# Nanobody variants against a HigA family antidote protein

The target is a bacterial addiction module antidote protein of the HigA family, the antitoxin of a toxin–antitoxin pair. Its binding site combines a loop near the N-terminus with helices that present nonpolar side chains among several glutamates.

Target sequence: MRDRMPPVHPGEILKEEFLKPLGISQTRLSLDTGMPQSRIQEIIAGKRGISADTAVRLATYFGNSAEFWLNCQTTHELEMMDFSGKRSAIITRVLPHALPTVSA

Starting nanobody (VHH) sequence: QVQLQESGGGLVQPGGSLRLSCAASGFTSRLNFENWVRQAPEKGLEWVSAIFSREGTTYYKDSVKGRFTVSRDNAKNTLYLQMNSLKPEDAAQYYCAKKAVDGGGLREYRGQGTQVTVSS

In silico complex, binder last:
């Protein structure tokens, strides 16, 4: 059993911070952004991540930045590595390259 | 702007109880993902408990399950941790943490913490 909660998926952010407050259905989002309904459904269900294409479409539609959506995706991916223990496993296996000393 | 302020820490005997509070203010995010973490001297940050969403689903680290109860008062925007049957190994600085969106994405905020000491 994991000793931590699962991280927040970008789809939950889309649903709770954007669709619900604005009264926008998944069907309306699909029509207005040109994304297939299946893509939107999978994102909201946590089964699909946010691609750059999706990020640009959502940012254009909601008036925020593609970087907002991509940052949510990146945060989720890194936190999932912590949640699953994969980050710790990688850190144990991968030896750091000797870092060059930057001249002061 | 956003603030998290813990309170309710103190000194307690083994087997005793404490109730921690975390008052949140200034958050506009609708996301309600809140948790308690703790840090003992010379140890890393350890997750303790979480409460998720308006439905109130709760999660606990195995070592505190059955002894600790996390809850939330939505009207006061306050997170609680009821700690019963306290043990010396529970002594730590306890922090509440909350995830919220801002213009740059999902961020995690953490208070300054409250000290729990369990004397033998």
């Amino acid at each position: 059993m994991r000793d931590r909660m699962p991280p927040v998926h970008p789809g939950e952010i889309l649903k709770e911070e954007f669709l619900k407050p604005l009264g926008i259905s998944q069907t309306r989002l699909s029509l207005d952004t040109g994304m297939p309904q299946s893509r939107i459904q999978e994102i909201i269900a946590g089964k699909r991540g946010i691609s750059a294409d999706t990020a640009v479409r959502l940012a254009t539609y909601f008036g925020n930045s593609a970087e907002f959506w991509l940052n949510c995706q990146t945060t989720h991916e890194l936190e999932m590595m912590d949640f699953s223990g994969k980050r710790s496993a990688i850190i144990t296996r991968v030896l750091p390259h000797a870092l060059p000393t930057v001249s002061a | 702007q956003v603030q998290l302020q813990e309170s309710g820490g103190g000194l307690v005997q083994p087997g005793g109880s404490l109730r921690l509070s975390c008052a949140a203010s200034g958050f506009t995010s609708r996301l309600n993902f809140e948790n308690w973490v703790r840090q003992a001297p010379e140890k890393g940050l350890e997750w303790v408990s979480a409460i998720f969403s308006r439905e109130g689903t709760t999660y606990y680290k195995d070592s505190v399950k059955g002894r600790f109860t996390v809850s939330r008062d939505n009207a006061k925007n306050t997170l609680y941790l009821q700690m019963n049957s306290l043990k010396p190994e529970d002594a730590a600085q306890y922090y509440c943490a909350k995830k919220a969106v801002d213009g740059g994405g999902l961020r995690e905020y953490r208070g300054q913490g409250t000290q729990v000491t369990v004397s033998s």

All structures and binding effects described here are model predictions, and experiments might give different results. Residues are numbered sequentially along each chain, without an antibody numbering scheme. Each variant is compared with the parent sequence, the best design up to that point.

## K99G

K99G, in CDR3, is predicted to impair binding severely. Binder Lys99 forms a salt bridge with target Glu79, which glycine cannot make. Loss of this charge pair is a likely cause, although the variant cannot be placed reliably on the target.

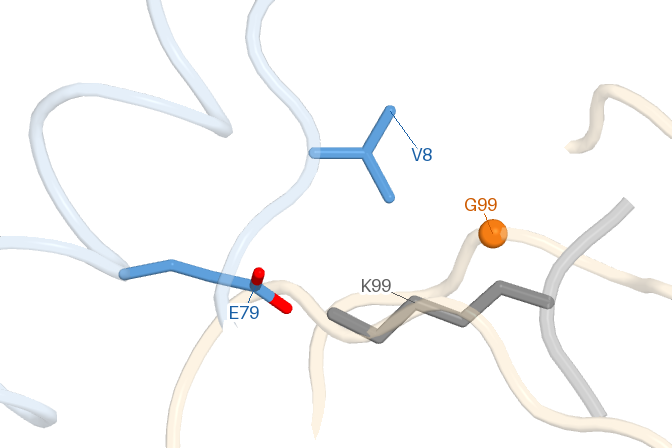
K99G beside target Val8 and Glu79, with the old side chain in gray, the new residue in orange and target residues in blue. In every panel, a dashed line is a polar contact in that particular model; the text goes by what most predictions agree on, which may be fewer bonds.

## L31K

The CDR1 mutation L31K is expected to reduce affinity. Binder Leu31 rests against target Glu17 and hydrogen-bonds to it through the backbone. Lysine would complement the glutamate's charge, so the result suggests that nonpolar packing matters more here, but the variant's pose is too uncertain to confirm this.

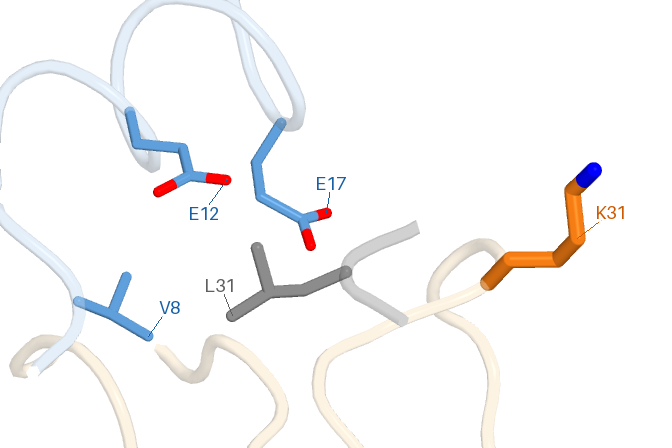
L31K laid onto the parent's pose, with target Val8, Glu12 and Glu17.

## V101Y

Predicted binding is reduced by V101Y in CDR3. Binder Val101 sits against target Ile13, Glu17 and Phe68. Tyrosine may be too bulky for a space that suits a small branched side chain, although no dependable pose shows how it would sit.

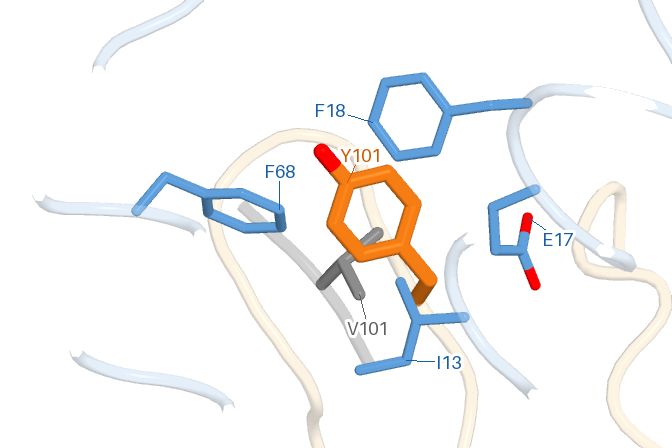
V101Y with target Ile13, Glu17, Phe18 and Phe68.

## K99R

With K99R, predicted binding is essentially unchanged, and the parent sequence keeps lysine. Arginine preserves the salt bridge to target Glu79. Taken with the glycine variant, this suggests that the position needs a long, positively charged side chain and that either basic residue serves.

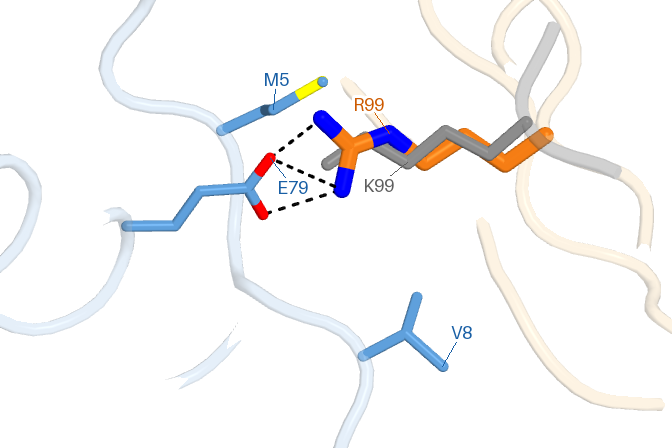
K99R with target Met5, Val8 and Glu79.

## F33V

F33V, in CDR1, is predicted to improve binding and is carried forward. Valine touches target Met5 and Val8, as phenylalanine does. Elsewhere, binder Trp47 gains contact with target Arg2, binder Asp62 hydrogen-bonds to that arginine's backbone, and binder Tyr59 meets target Pro6. The smaller side chain may let the target's N-terminal loop settle more closely against the nanobody.

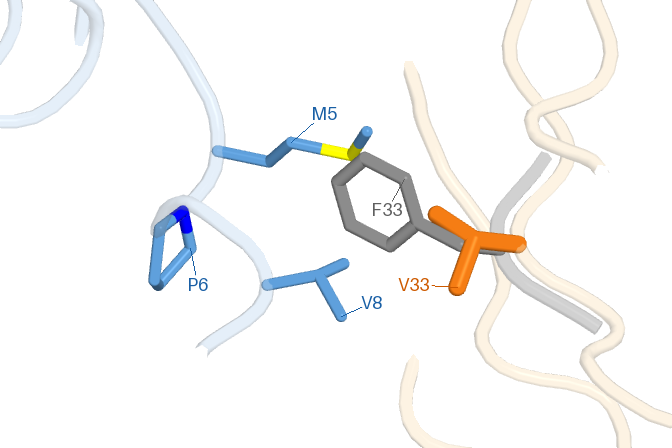
F33V with target Met5, Pro6 and Val8.

## G104N

The CDR3 mutation G104N is expected to enhance affinity and joins the parent sequence. Both glycine and asparagine form a backbone hydrogen bond to target Asn71, so the contacts do not explain the gain. One possibility is that replacing glycine limits the flexibility of the loop.

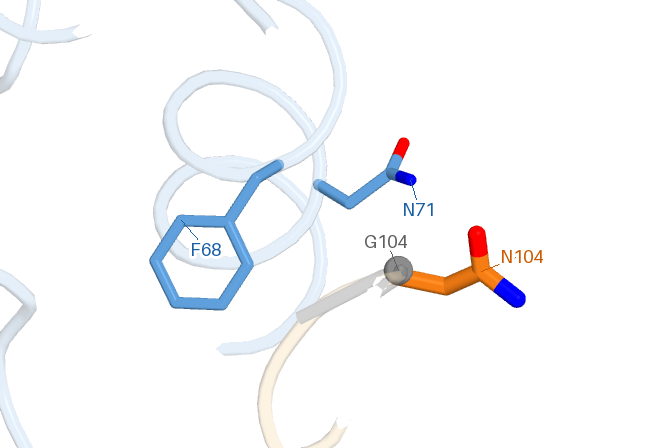
G104N with target Phe68 and Asn71.

## E108L

Predicted binding is improved by E108L in CDR3, and the mutation is retained. Binder Glu108 has no stable partner on the target, whereas leucine lies against target Met5, a good match for a nonpolar side chain. The surrounding contacts also shift: binder Val33, Ala50 and Phe52 release Met5, while binder Trp47, Ala50 and Phe52 engage target Pro6. The gain may reflect this repacking, or the removal of a negative charge near an acidic site.

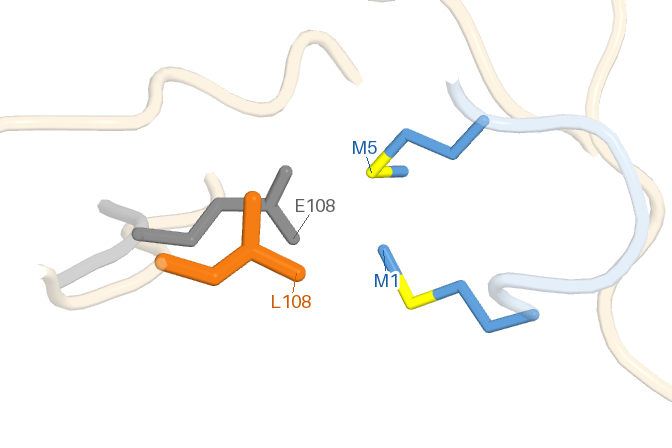
E108L with target Met1 and Met5.

## R30Y

The R30Y variant is expected to be a weaker binder. At this CDR1 position, tyrosine keeps arginine's backbone hydrogen bond to target Glu17 and its contact with target Pro21, and also reaches target Glu16. However, binder Val33 and Tyr59 lose contact with target Val8 and Pro6, respectively. These losses, or the missing positive charge beside two glutamates, may outweigh the added packing.

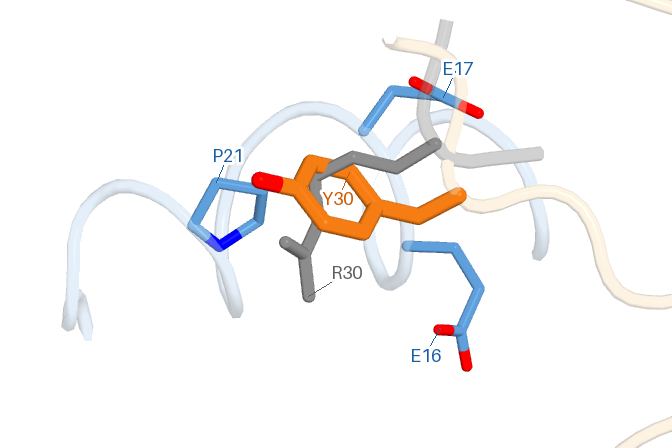
R30Y with target Glu16, Glu17 and Pro21.

## L106Y

L106Y, in CDR3, is predicted to impair binding. Binder Leu106 nestles among target Val8, Ile13 and Thr75. Tyrosine retains these partners, extends to target Cys72 and Glu79, and hydrogen-bonds to Glu79 and the target backbone at Val8 and His76.

Meanwhile, binder Val33 separates from target Val8, and binder Tyr59 from target Pro6. The larger ring may displace the target's loop, and its hydrogen bonds may not repay the cost of burying a hydroxyl group.

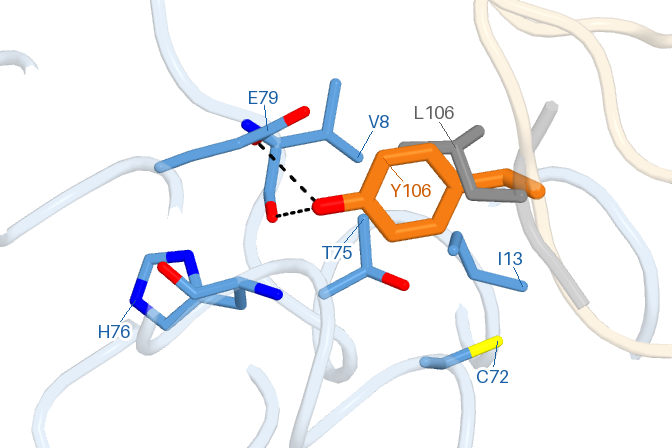
L106Y with target Val8, Ile13, Cys72, Thr75, His76 and Glu79.

## V101A

V101A is expected to reduce affinity sharply. Alanine still touches target Phe68 but no longer reaches target Ile13 or Glu17, and binder Val33 loses target Val8. Shortening the valine probably leaves a gap against the target's helices.

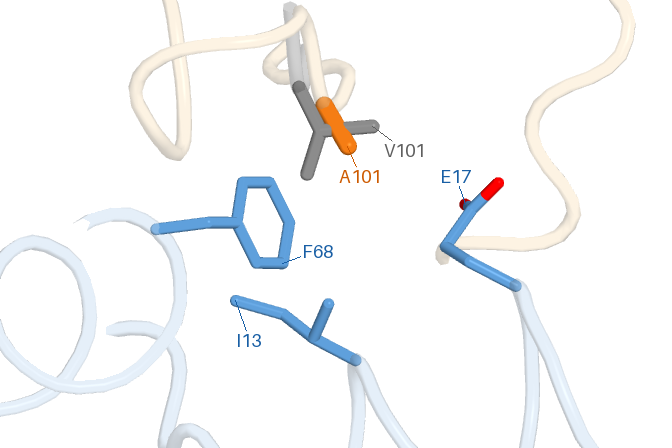
V101A with target Ile13, Glu17 and Phe68.

## Y59W

The CDR2 mutation Y59W leaves predicted binding about the same and is not adopted. Tyrosine and tryptophan both lie against target Pro6. Aromatic rings generally pair well with proline, and the larger ring appears to add nothing here.

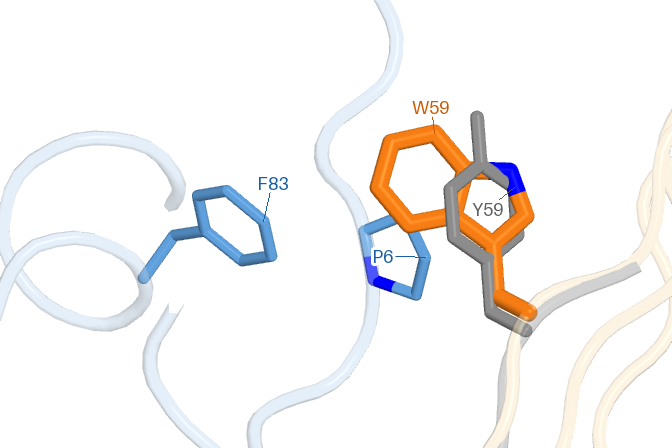
Y59W with target Pro6 and Phe83.

## V101F

Predicted binding is greatly reduced by V101F. Phenylalanine keeps valine's contacts with target Ile13, Glu17 and Phe68 and adds target Phe18, but binder Asn104 loses its backbone hydrogen bond to target Asn71. Binder Arg30 gains a salt bridge to target Glu16 while approaching the like charge of target Lys20.

The ring may push CDR3 out of position. Since alanine and tyrosine are also disfavored, this space appears closely matched to the size of valine.

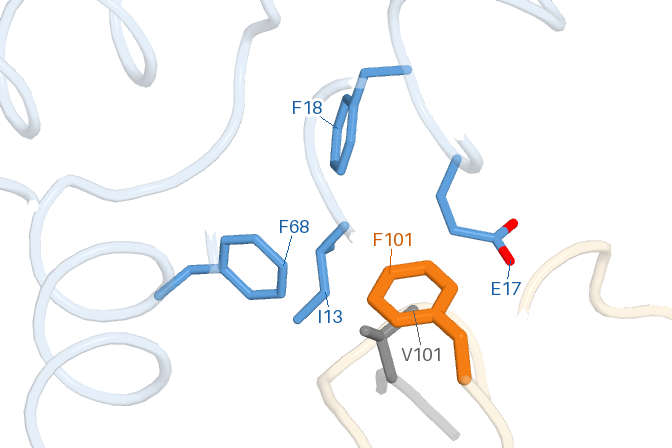
V101F with target Ile13, Glu17, Phe18 and Phe68.

## L108M

L108M has no appreciable effect on predicted binding, so leucine stays. Methionine maintains the contact with target Met5, suggesting that either nonpolar side chain suits this position. Elsewhere, binder Asp62 gains contact with target Met1, while binder Lys99 loses a hydrogen bond to the backbone of target Pro6.

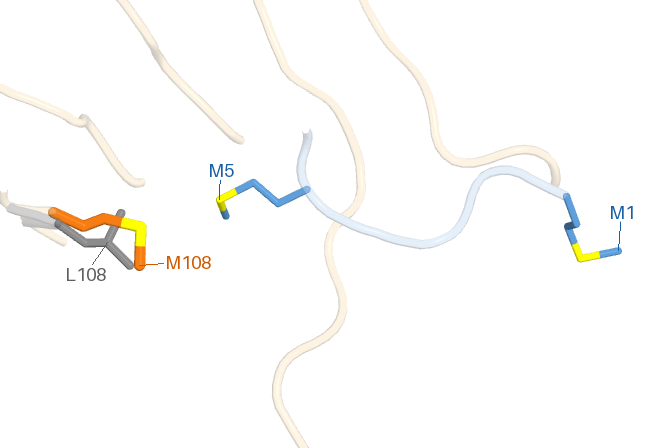
L108M with target Met1 and Met5.

## N35M

N35M, in CDR1, is predicted to impair binding. Both side chains touch target Met5, but in the variant binder Ala50 and Phe52 also return to that residue. Binder Trp47 and Ala50 lose target Pro6, and binder Val33 loses target Val8. The longer side chain seems to partly reverse the loop arrangement that accompanies E108L.

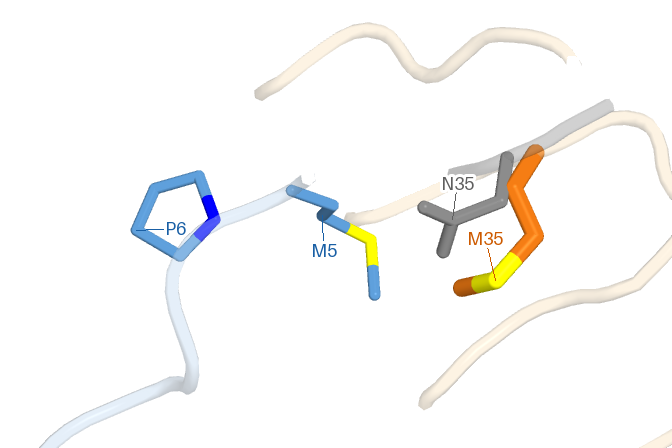
N35M with target Met5 and Pro6.

## G105I

The G105I variant is expected to be a much weaker binder. Gly105, in the binder's CDR3, only grazes target Phe68 and Cys72, and isoleucine merely brushes Phe68. Despite some new contacts elsewhere, binder Val33, Tyr59 and Lys99 lose their packing with target Val8, Pro6 and Met5, respectively. Glycine may permit a backbone shape or close approach that a branched side chain prevents.

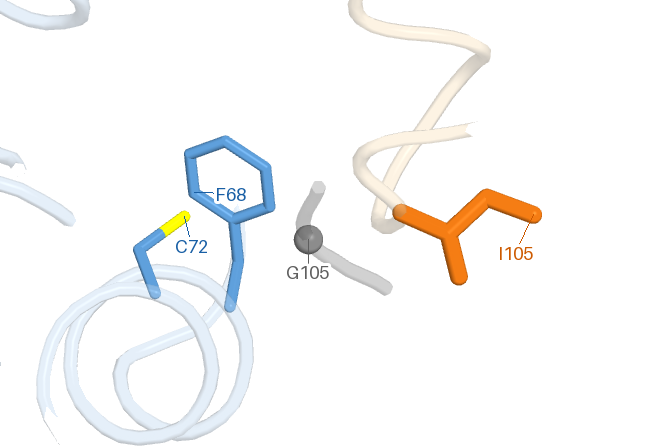
G105I with target Phe68 and Cys72.

## A50Y

A50Y, in CDR2, is expected to reduce affinity substantially. Alanine touches target Pro6, and tyrosine covers both Pro6 and target Met5. However, binder Trp47 and Tyr59 lose their contacts with that proline, and binder Lys99 no longer hydrogen-bonds to its backbone. The ring probably takes up room that the target's loop otherwise occupies.

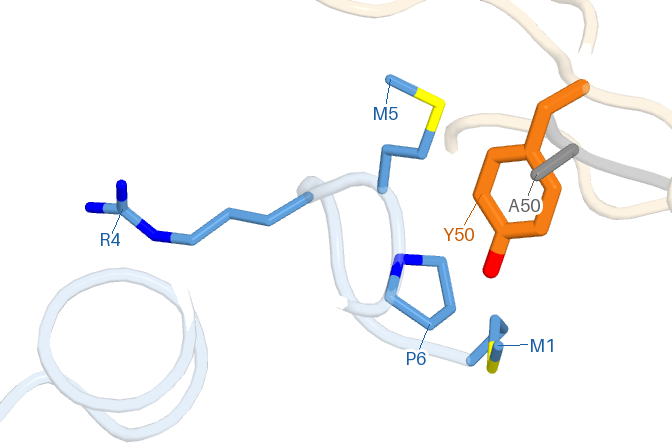
A50Y with target Met1, Arg4, Met5 and Pro6.

## N104D

Predicted binding is effectively unchanged by N104D, and asparagine remains in the parent sequence. The backbone hydrogen bond to target Asn71 persists. Tolerance of the added charge fits the idea that this position acts mainly through its backbone.

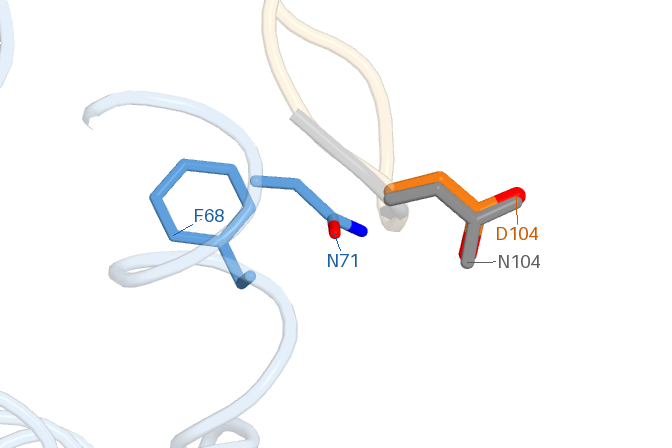
N104D with target Phe68 and Asn71.

## S53G

S53G, in CDR2, is predicted to improve binding and is carried forward. Neither serine nor glycine makes a lasting contact with the target, so the effect appears indirect. Binder Leu31 gains contact with target Ile13, while binder Trp47 loses target Pro6. Glycine may let the neighboring loops adjust, but the contacts alone do not establish a cause.

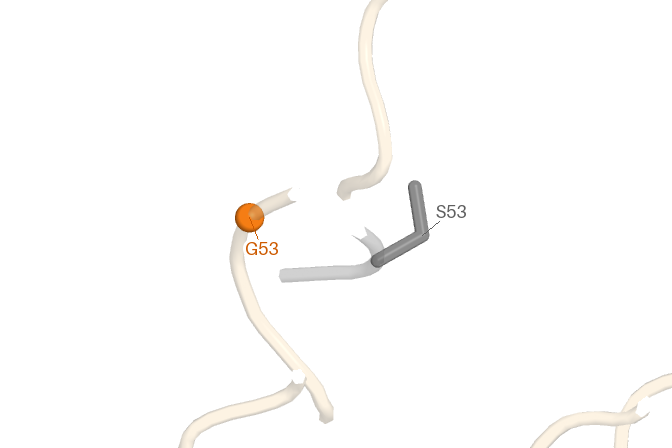
S53G, with no target residue close enough to be drawn.

## G103F

The CDR3 mutation G103F is predicted to leave binding much as it is, and glycine is kept. Binder Gly103 makes only marginal contact with target Phe68, and phenylalanine only skims target Ser65 and Phe68. The position probably lies at the rim of the interface, where a ring fits but buries little surface.

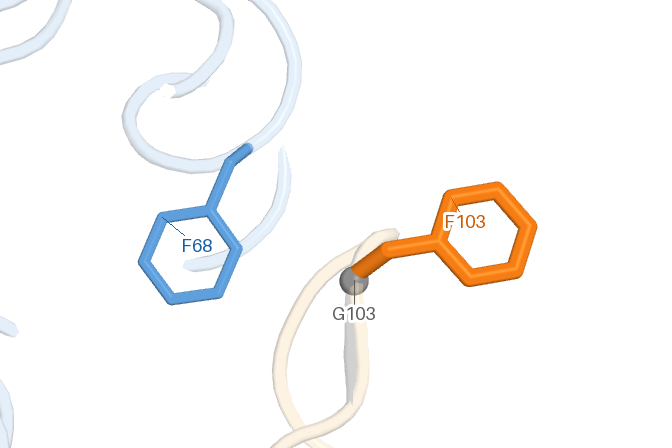
G103F with target Phe68.

## F33V, S53G, G104N and E108L combined

The best design overall carries F33V, S53G, G104N and E108L. It is expected to be a much stronger binder than the starting nanobody, and its interface is modelled with confidence.

Final sequence: QVQLQESGGGLVQPGGSLRLSCAASGFTSRLNVENWVRQAPEKGLEWVSAIFGREGTTYYKDSVKGRFTVSRDNAKNTLYLQMNSLKPEDAAQYYCAKKAVDGNGLRLYRGQGTQVTVSS

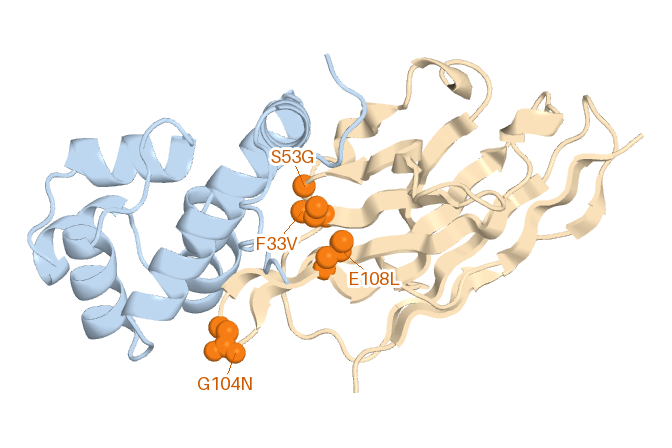
The final complex, with the target in pale blue, the binder in pale orange and the side chains that differ from the start as orange spheres.

## What the target wants from a binder

Against the target's helices, the predictions favor aliphatic side chains of closely fitting size. Binder Val101 meets target Ile13, Glu17 and Phe68, binder Leu106 meets target Val8, Ile13 and Thr75, and binder Leu31 meets target Glu12, Ile13 and Glu17. Polar anchors flank this core: lysine or arginine at binder position 99 pairs with target Glu79, while binder Ser29 and the backbones of binder Arg30 and Leu31 hydrogen-bond to target Glu17.

Along the target's N-terminal loop, the predictions favor compact residues at binder positions 33, 35 and 50 (valine, asparagine and alanine), with leucine or methionine at 108 against target Met5. Binder Trp47, Phe52 and either tyrosine or tryptophan at 59 give this loop an aromatic surface to lie on. Glycine at binder positions 53 and 105 and asparagine or aspartate at 104 are also preferred, probably for their effects on loop shape.

The predictions disfavor glycine at binder position 99, lysine at 31, alanine or an aromatic ring at 101, tyrosine at 30 or 106, and added bulk at 35, 50 or 105. Larger side chains often add contacts of their own while disrupting others, so the better modelled designs fill the available space and leave room for target Met5, Pro6 and Val8.